Substitutions in a nanobody modeled against ligand-binding protein SH3

Target, ligand-binding protein SH3 from an Acidobacteriota bacterium: MQTPHRKVRIKLEHRIEYPDPIRVEAGERVNVGREDADSPGWKWCKAADGREGWVPVELLSGEGAEATVLQDYSARELEVRPGEEVIVEEARHDWLLVRNGEGKRGWIPAWNTEPL

Starting nanobody, numbered sequentially along the chain: QVQLQESGGGLVQPGGSLRLSCIASGRTSSIVSFGWFRQVPGKERTFVSGIAWGSGSTYYVNSVKGRFTISRDRAKNTVYLQMNSLKPEDTAVYYCAATLSGSLLIYWGQGTQVTVSS

Predicted structure:
């Protein structure tokens, strides 16, 4: 199955610090914590393995203190440098899930990018 | 949490200059970049300029290139936007933004009004 994906160019670097952020599969249950008033559209979640991180609210089934994750998801970010071209796979709440030429995937802020 | 405070806006004639400041406080050790955005009523915020916190790399949209300069003072957790040769088209509320690594969060300041009018 092929989906047309837009490419973008990195205009500002994004670096990552190395916590082991939440990673979950569709059907997993998570504890749902606080919303972030400064970044609506994300909820802080804790998986059964103890990993924590921000999850897009549209990927959580229902509302409440626990939810089922609706698709595979990782809060992993991607380190990128100016001039790189990446393929945009998803866009959620001012962040892009991208894939680089080495096949690595992760989130970067949309504003680090520009159209080709 | 990070809090951002802008200052330096005001009313200026075309051709004039202003210097905006943005001071970050709180958990600032995770900041990886700052950006300046601007917004006119009824439109979405648009990117103006950004700076990578570690390397100091900068970027400017074409409409401000050569007129605006972004800079940083890492010891004070402050980013600046020097705006020269201001035009009426630069009139907007200017917002500072910061991106933190590992948080999937973008923090925004409250905005500062810049008005360029003859």
């Amino acid at each position: 199955m092929q989906t047309p994906h837009r490419k973008v160019r990195i205009k500002l670097e994004h670096r990552i610090e190395y916590p082991d952020p939440i990673r979950v599969e569709a059907g997993e249950r998570v504890n749902v914590g606080r919303e972030d008033a400064d970044s609506p559209g994300w909820k802080w979640c804790k998986a059964a393995d103890g990993r924590e991180g921000w999850v897009p609210v549209e990927l959580l089934s229902g509302e409440g203190a626990e939810a089922t994750v609706l698709q595979d998801y990782s809060a992993r970010e991607l380190e990128v440098r100016p001039g790189e071209e990446v393929i945009v796979e998803e866009a959620r709440h001012d962040w892009l899930l991208v894939r680089n030429g080495e096949g690595k995937r992760g989130w970067i802020p949309a504003w680090n990018t520009e159209p080709l | 949490q990070v809090q951002l405070q802008e200052s330096g806006g005001g009313l200026v004639q075309p051709g004039g200059s202003l210097r905006l400041s943005c001071i970050a406080s709180g958990r600032t050790s995770s900041i990886v970049s700052f950006g300046w955005f601007r917004q006119v009523p009824g439109k979405e915020r648009t990117f103006v300029s950004g700076i990578a916190w570690g390397s100091g790399s900068t970027y400017y949209v074409n409409s401000v290139k050569g007129r605006f300069t972004i800079s940083r003072d890492r010891a004070k957790n402050t980013v600046y936007l020097q705006m020269n040769s201001l035009k009426p088209e630069d009139t907007a509320v200017y917002y500072c933004a910061a991106t933190l690594s590992g948080s999937l969060l973008i923090y925004w300041g409250q905005g500062t009004q810049v008005t360029v009018s003859s």

All structures and binding effects described here are computed, and none has been measured.

1. What G50→M produces is weaker predicted binding than the starting design, the first incumbent. In CDR2, G50 only grazes target L12, whereas methionine reaches target L12, W111 and N112. However, binder F47 loses its contact with target W111, Y59 its packing against target E114, and S103 a backbone hydrogen bond to target E77. The added bulk probably disturbs neighboring contacts, and glycine stays.

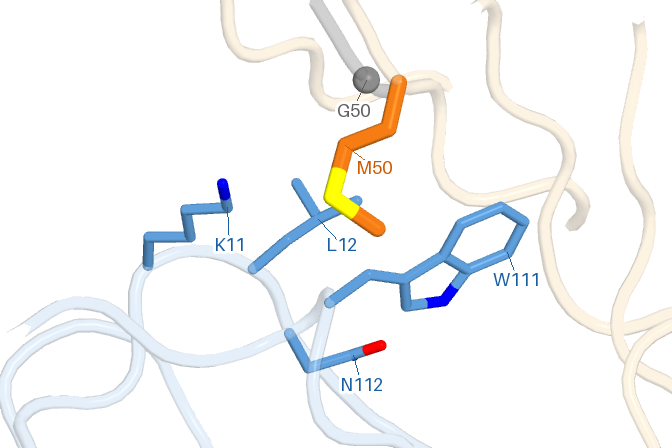
G50→M beside target K11, L12, W111 and N112, with the old side chain gray, the new one orange and target residues blue. These views use one predicted model apiece and draw its polar contacts as dashes; the text follows the consensus of the predictions, so the two can differ.

2. The L104→P variant is thought to bind about as well as the incumbent. L104, in CDR3, nestles among target W42, W54, A75, E77, W95 and W107. Proline keeps only the packing against W42 and W54, and its backbone bonds to W95 instead of E77. Binder S101 and G102 gain hydrogen bonds to target E77 and W54 as S103 loses them, so rearranged bonding may offset the lost packing. Leucine is retained.

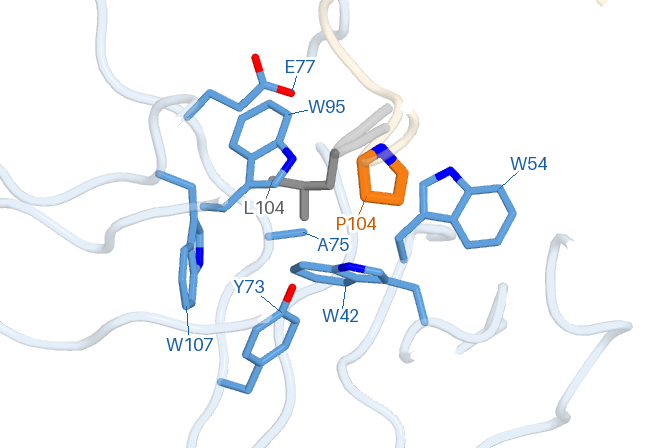
L104→P among target W42, W54, A75, E77, W95 and W107.

3. The modeled complex suggests that I106→A leaves binding essentially unchanged. This CDR3 position trades contact with target W95 for contact with D94. Binder V32 and S33 gain packing, while Y59, S101 and S103 each give up an interaction. A large side chain appears dispensable here at this stage, but the substitution is not adopted.

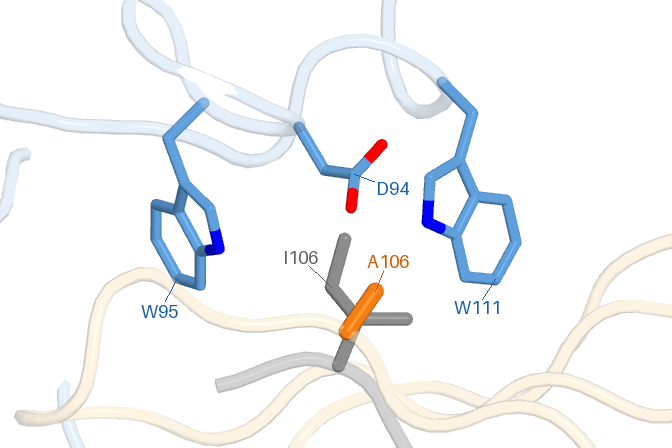
I106→A near target D94, W95 and W111.

4. Predicted affinity following G35→E + T99→V is far lower, and the variant cannot be placed reliably on the target. In the incumbent, G35 of CDR1 lies at the edge of target W111, and T99 of CDR3 rests against target P109 and W111. Glutamate could force a charge against the indole ring, and valine removes a hydroxyl, but their effects cannot be separated. Both are discarded.

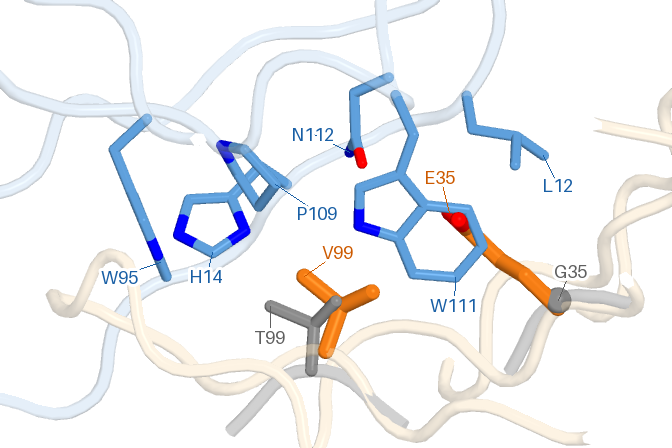
G35→E + T99→V laid onto the earlier design's pose, with target W95, P109, W111 and N112.

5. Predicted binding by the S55→E variant resembles that of the incumbent. S55, in CDR2, hydrogen-bonds to target E13. Glutamate instead forms a salt bridge with target R81 while bringing its negative charge close to that of E13. Attraction and repulsion plausibly cancel, and serine remains.

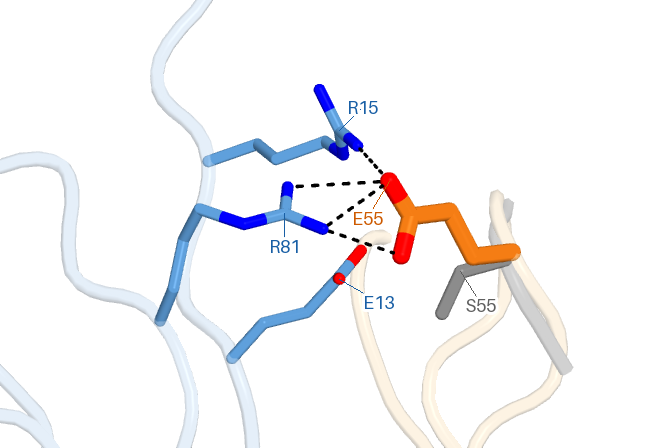
S55→E with target E13, R15 and R81.

6. What L104→S yields in the model is weaker binding. Serine makes backbone hydrogen bonds to target W42 and W95, but of leucine's extensive packing only the contact with W42 survives. A small polar side chain probably leaves the tryptophan-lined pocket underfilled, without the compensating bonds that neighboring residues gain alongside proline. The incumbent stands.

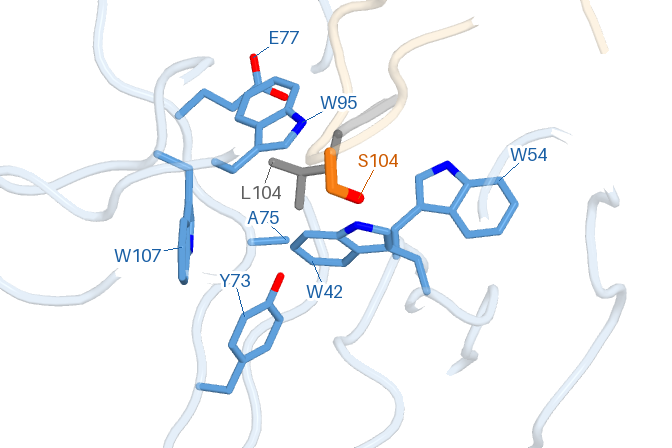
L104→S among target W42, W54, A75, E77, W95 and W107.

7. The V32→F + S57→Y variant is predicted to be much less able to bind, with no dependable bound arrangement. In the incumbent, V32 of CDR1 only brushes target H14 and R15, and S57 of CDR2 brushes target L12. Aromatic rings may be too large so close to this target loop, although either substitution alone could be responsible. Neither is kept.

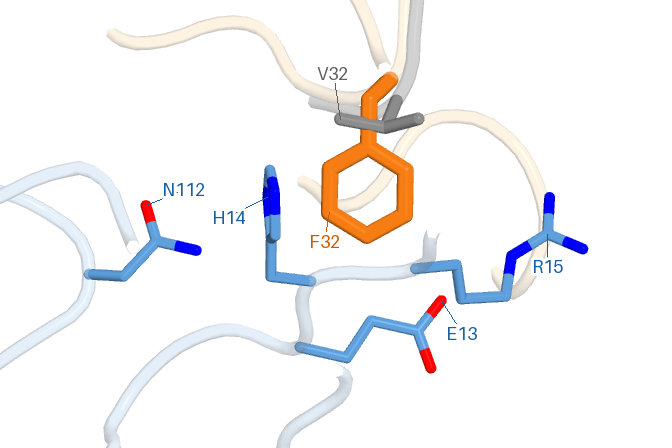
V32→F, one of the paired substitutions, near target E13, H14, R15 and N112.

8. Modeling suggests that S33→M + L104→Y greatly loosens binding, again leaving the nanobody's placement uncertain. S33, in CDR1, originally makes slight contact with target W111 and N112, while L104 occupies the tryptophan pocket. Both replacements are larger and might crowd their sites, but the loss cannot be assigned to one of them. The pair is dropped.

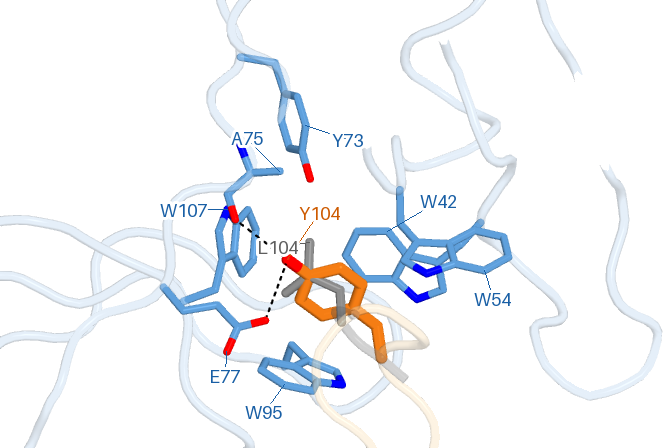
L104→Y, one of the paired substitutions, with target W42, W54, W95 and W107.

9. Computed affinity following L104→I is lower. Isoleucine preserves most of leucine's packing and the backbone bond to target E77, but no longer reaches target W54, and binder L105 loses target D36. Since these side chains are isomers, shape is the likely cause, with branching nearer the backbone fitting less well. Leucine stays.

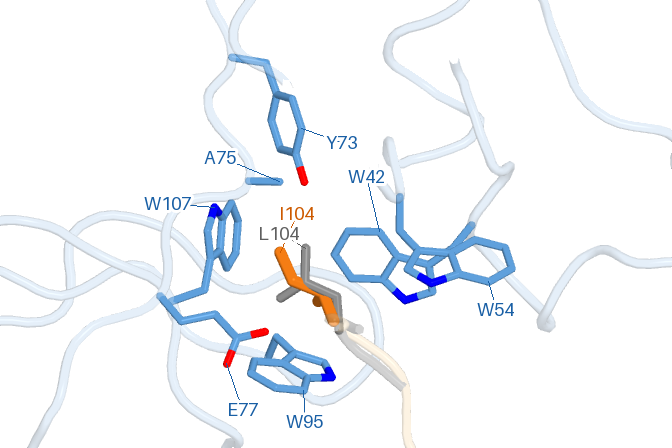
L104→I among target W42, W54, A75, E77, W95 and W107.

10. Predicted binding by the Y59→N variant surpasses that of the incumbent. Y59, in CDR2, lies against target K11, L12 and E114 and hydrogen-bonds to E114. Asparagine gives up E114, keeps K11 and L12, and hydrogen-bonds to the backbone of target W111 and T113. Binder S33 also gains a hydrogen bond to target W111, although F47 loses target K11. The short amide seems well suited to the main chain at the end of the target's small helix. This variant becomes the incumbent.

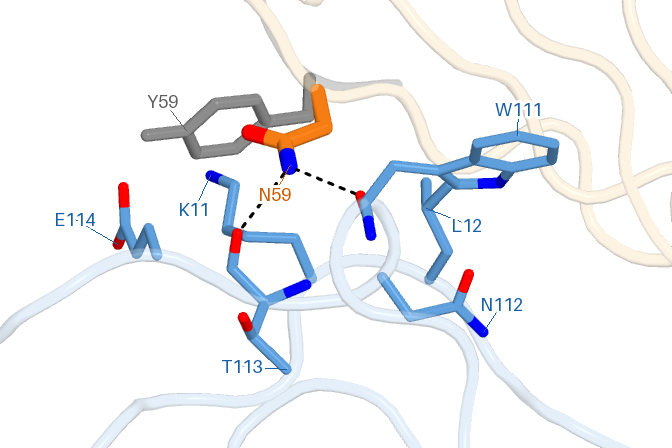
Y59→N with target K11, L12, W111, T113 and E114, the old binder being laid onto the new pose.

11. What N59→L + L105→N produces is far weaker predicted binding. Leucine at 59 still contacts target K11 and L12, but its side chain cannot hydrogen-bond to the backbone of W111 and T113. In CDR3, L105 covers target D36, S39, W42 and W54, whereas asparagine engages only S39, with a hydrogen bond. Binder I106 also loses its backbone bond to target S39. Both the lost polar anchor and the lost aromatic packing could contribute, and neither substitution is retained.

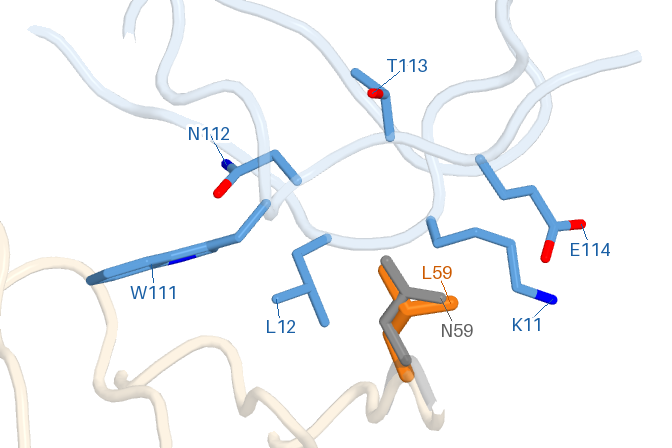
N59→L, one of the paired substitutions, near target K11, L12, W111 and T113.

12. The V32→N variant is expected to bind better than the incumbent. Valine simply leans on target R15, whereas asparagine lies against target H14 and hydrogen-bonds both to it and to the backbone of R15. A compact polar side chain apparently satisfies groups on this loop that valine cannot, outweighing the loss of binder S101's bond to the target E17 backbone. N32 joins N59 in the new incumbent.

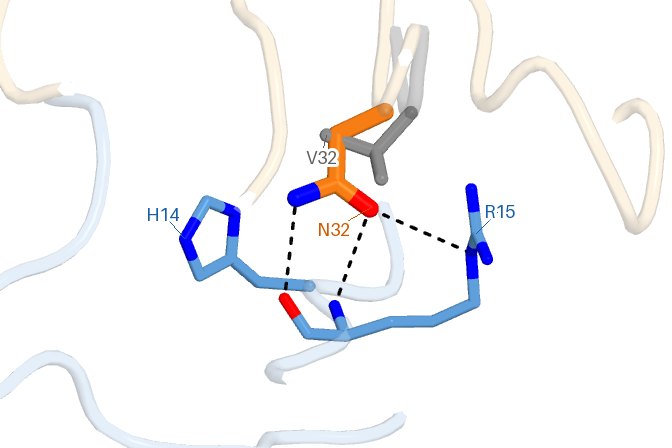
V32→N beside target H14 and R15.

13. The modeled complex suggests that G50→L loosens binding. Leucine contacts target L12 and W111, where glycine hardly reaches L12, and binder S101 regains its bond to target E17. Yet binder F47 loses target W111, as it does with methionine, and N59 loses both its contact with target L12 and its bond to the W111 backbone. A bulky residue here seems to compete with its neighbors for the same surface, so glycine stays.

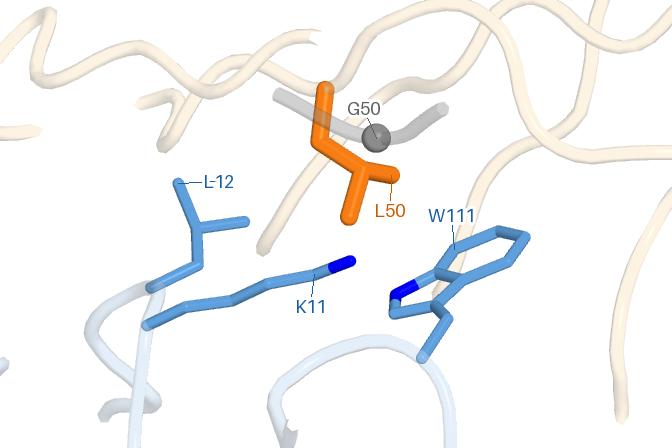
G50→L beside target K11, L12 and W111.

14. Predicted affinity following L104→F is lower. In the current incumbent, L104 contacts target W42, A75, E77, W95 and W107, and its backbone bonds to W42 and W95. Phenylalanine adds packing with W54 but forfeits the bond to W42. Binder N32, T99 and S103 lose interactions with target H14, W95 and E77, respectively, while binder K65 gains a salt bridge to target E114. The ring may fit only by displacing CDR3, and it is not adopted.

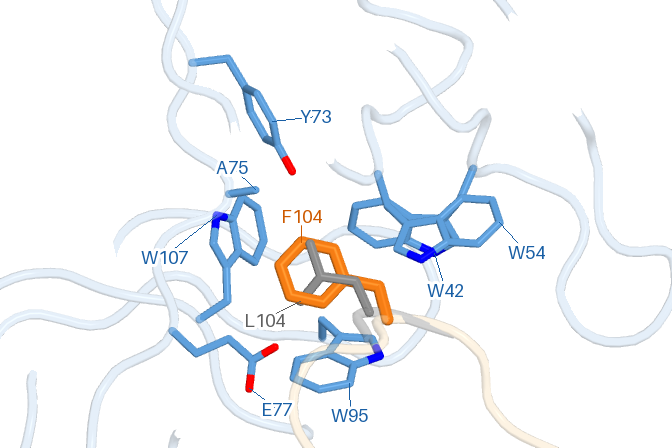
L104→F among target W42, W54, A75, E77, W95 and W107.

15. Computed binding by the I31→V variant is about the same as the incumbent's. Neither side chain at this CDR1 position makes lasting contact with the target, so removing a methyl group probably matters little. Isoleucine remains.

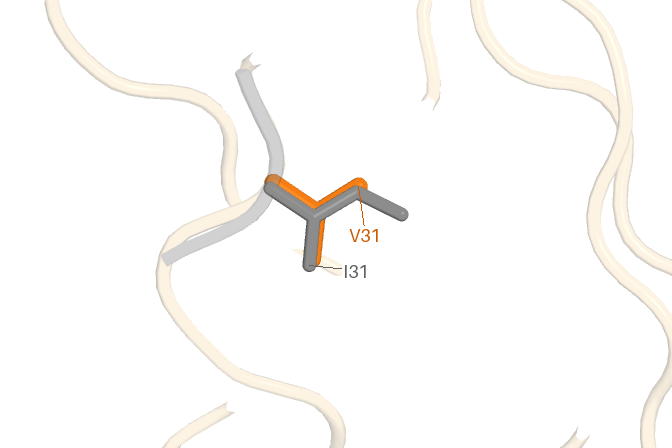
I31→V, with no target residue close enough to be drawn.

16. What L104→A gives is weaker modeled binding. Alanine keeps contact with target W42 and the backbone bond to W95, but loses the remaining packing and the bond to W42. Binder T99 also parts from target W95. As with serine, the pocket is probably underfilled, although the contacts do not fully explain why proline alone is tolerated. The incumbent is unchanged.

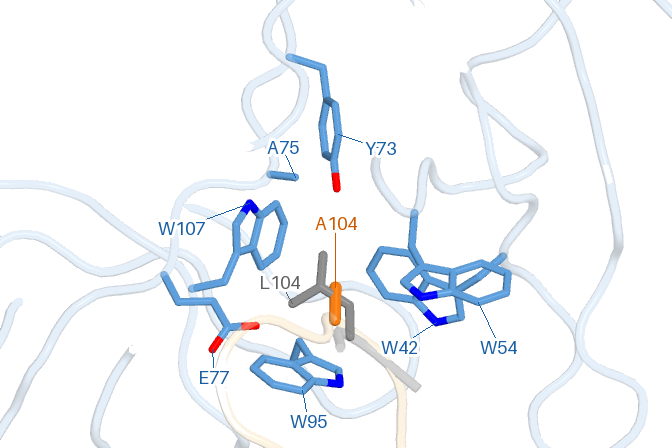
L104→A among target W42, W54, A75, E77, W95 and W107.

17. The I106→W variant is predicted to be far less able to bind. I106 now sits against target D94, W95 and W111, with a backbone bond to target S39. Tryptophan keeps that bond and the W111 contact, but exchanges D94 and W95 for P109. Binder S33 and A97 lose their interactions with target W111, and T99 loses target W95. Given that alanine is tolerated in the starting design, excess bulk is the likely problem. Isoleucine stays.

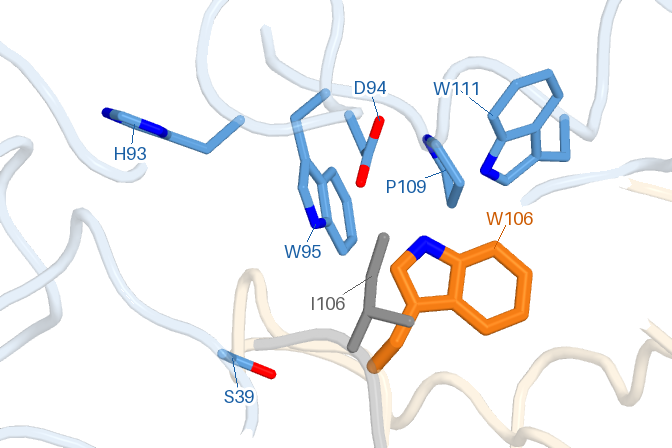
I106→W with target S39, D94, W95, P109 and W111.

18. The modeled complex suggests that F34→M + S55→L tightens binding. Position 34, in CDR1, has only marginal contact with target W111 before and after. Leucine at 55 keeps the backbone bond to target E13 and replaces serine's side-chain bond with packing, while binder G56 and S57 gain hydrogen bonds to E13. CDR2 may thus enclose E13 more fully, without the repulsion that glutamate introduces. Neither substitution is tested alone, so the gain belongs to the pair, and both are carried forward.

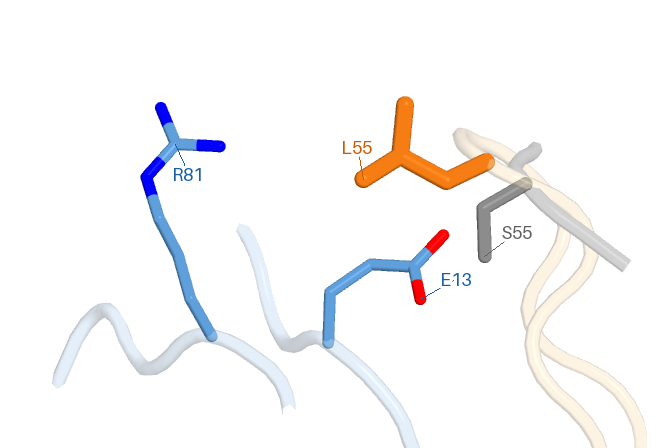
S55→L, one of the paired substitutions, with target E13 and R81.

The best design overall carries V32→N + F34→M + S55→L + Y59→N. It has a confidently modeled interface and is predicted to bind far better than the starting nanobody.

Final sequence: QVQLQESGGGLVQPGGSLRLSCIASGRTSSINSMGWFRQVPGKERTFVSGIAWGLGSTNYVNSVKGRFTISRDRAKNTVYLQMNSLKPEDTAVYYCAATLSGSLLIYWGQGTQVTVSS

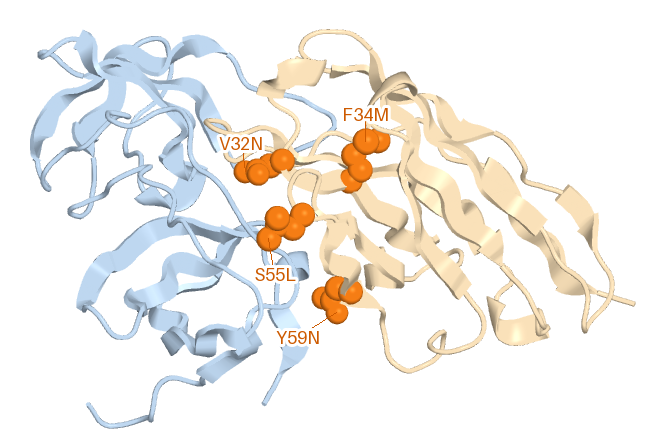
The whole final complex, with the target pale blue, the binder pale orange and side chains that differ from the start shown as orange spheres.

Against this target, the predictions favor a CDR3 that covers the exposed tryptophans with medium-sized aliphatic side chains. Leucine suits binder position 104, among target W42, W54, W95 and W107. Proline is comparable, whereas serine, alanine, isoleucine and phenylalanine all lower predicted affinity. Binder L105 and I106 extend this nonpolar surface, and backbone hydrogen bonds from positions 102 to 104 and 106 engage target E77, W42, W95 and S39. Target W111 forms another center of the interface, surrounded by binder S33, F37, F47, A97, T99 and I106.

Beside these nonpolar patches, the predictions favor short amides that reach the target's main chain: asparagine at binder position 32 for target H14 and R15, and at 59 for target W111 and T113. Around target E13 they favor an uncharged CDR2 turn that offers hydrogen bonds, as with L55, G56 and S57, modeled together with M34. Glutamate at 55 brings no predicted gain.

The main thing the models advise against is bulk that displaces existing contacts, so position 50 is best left as glycine and 106 no larger than isoleucine. The pairs G35→E + T99→V, V32→F + S57→Y, S33→M + L104→Y and N59→L + L105→N are also strongly disfavored, although the share of each substitution is unresolved.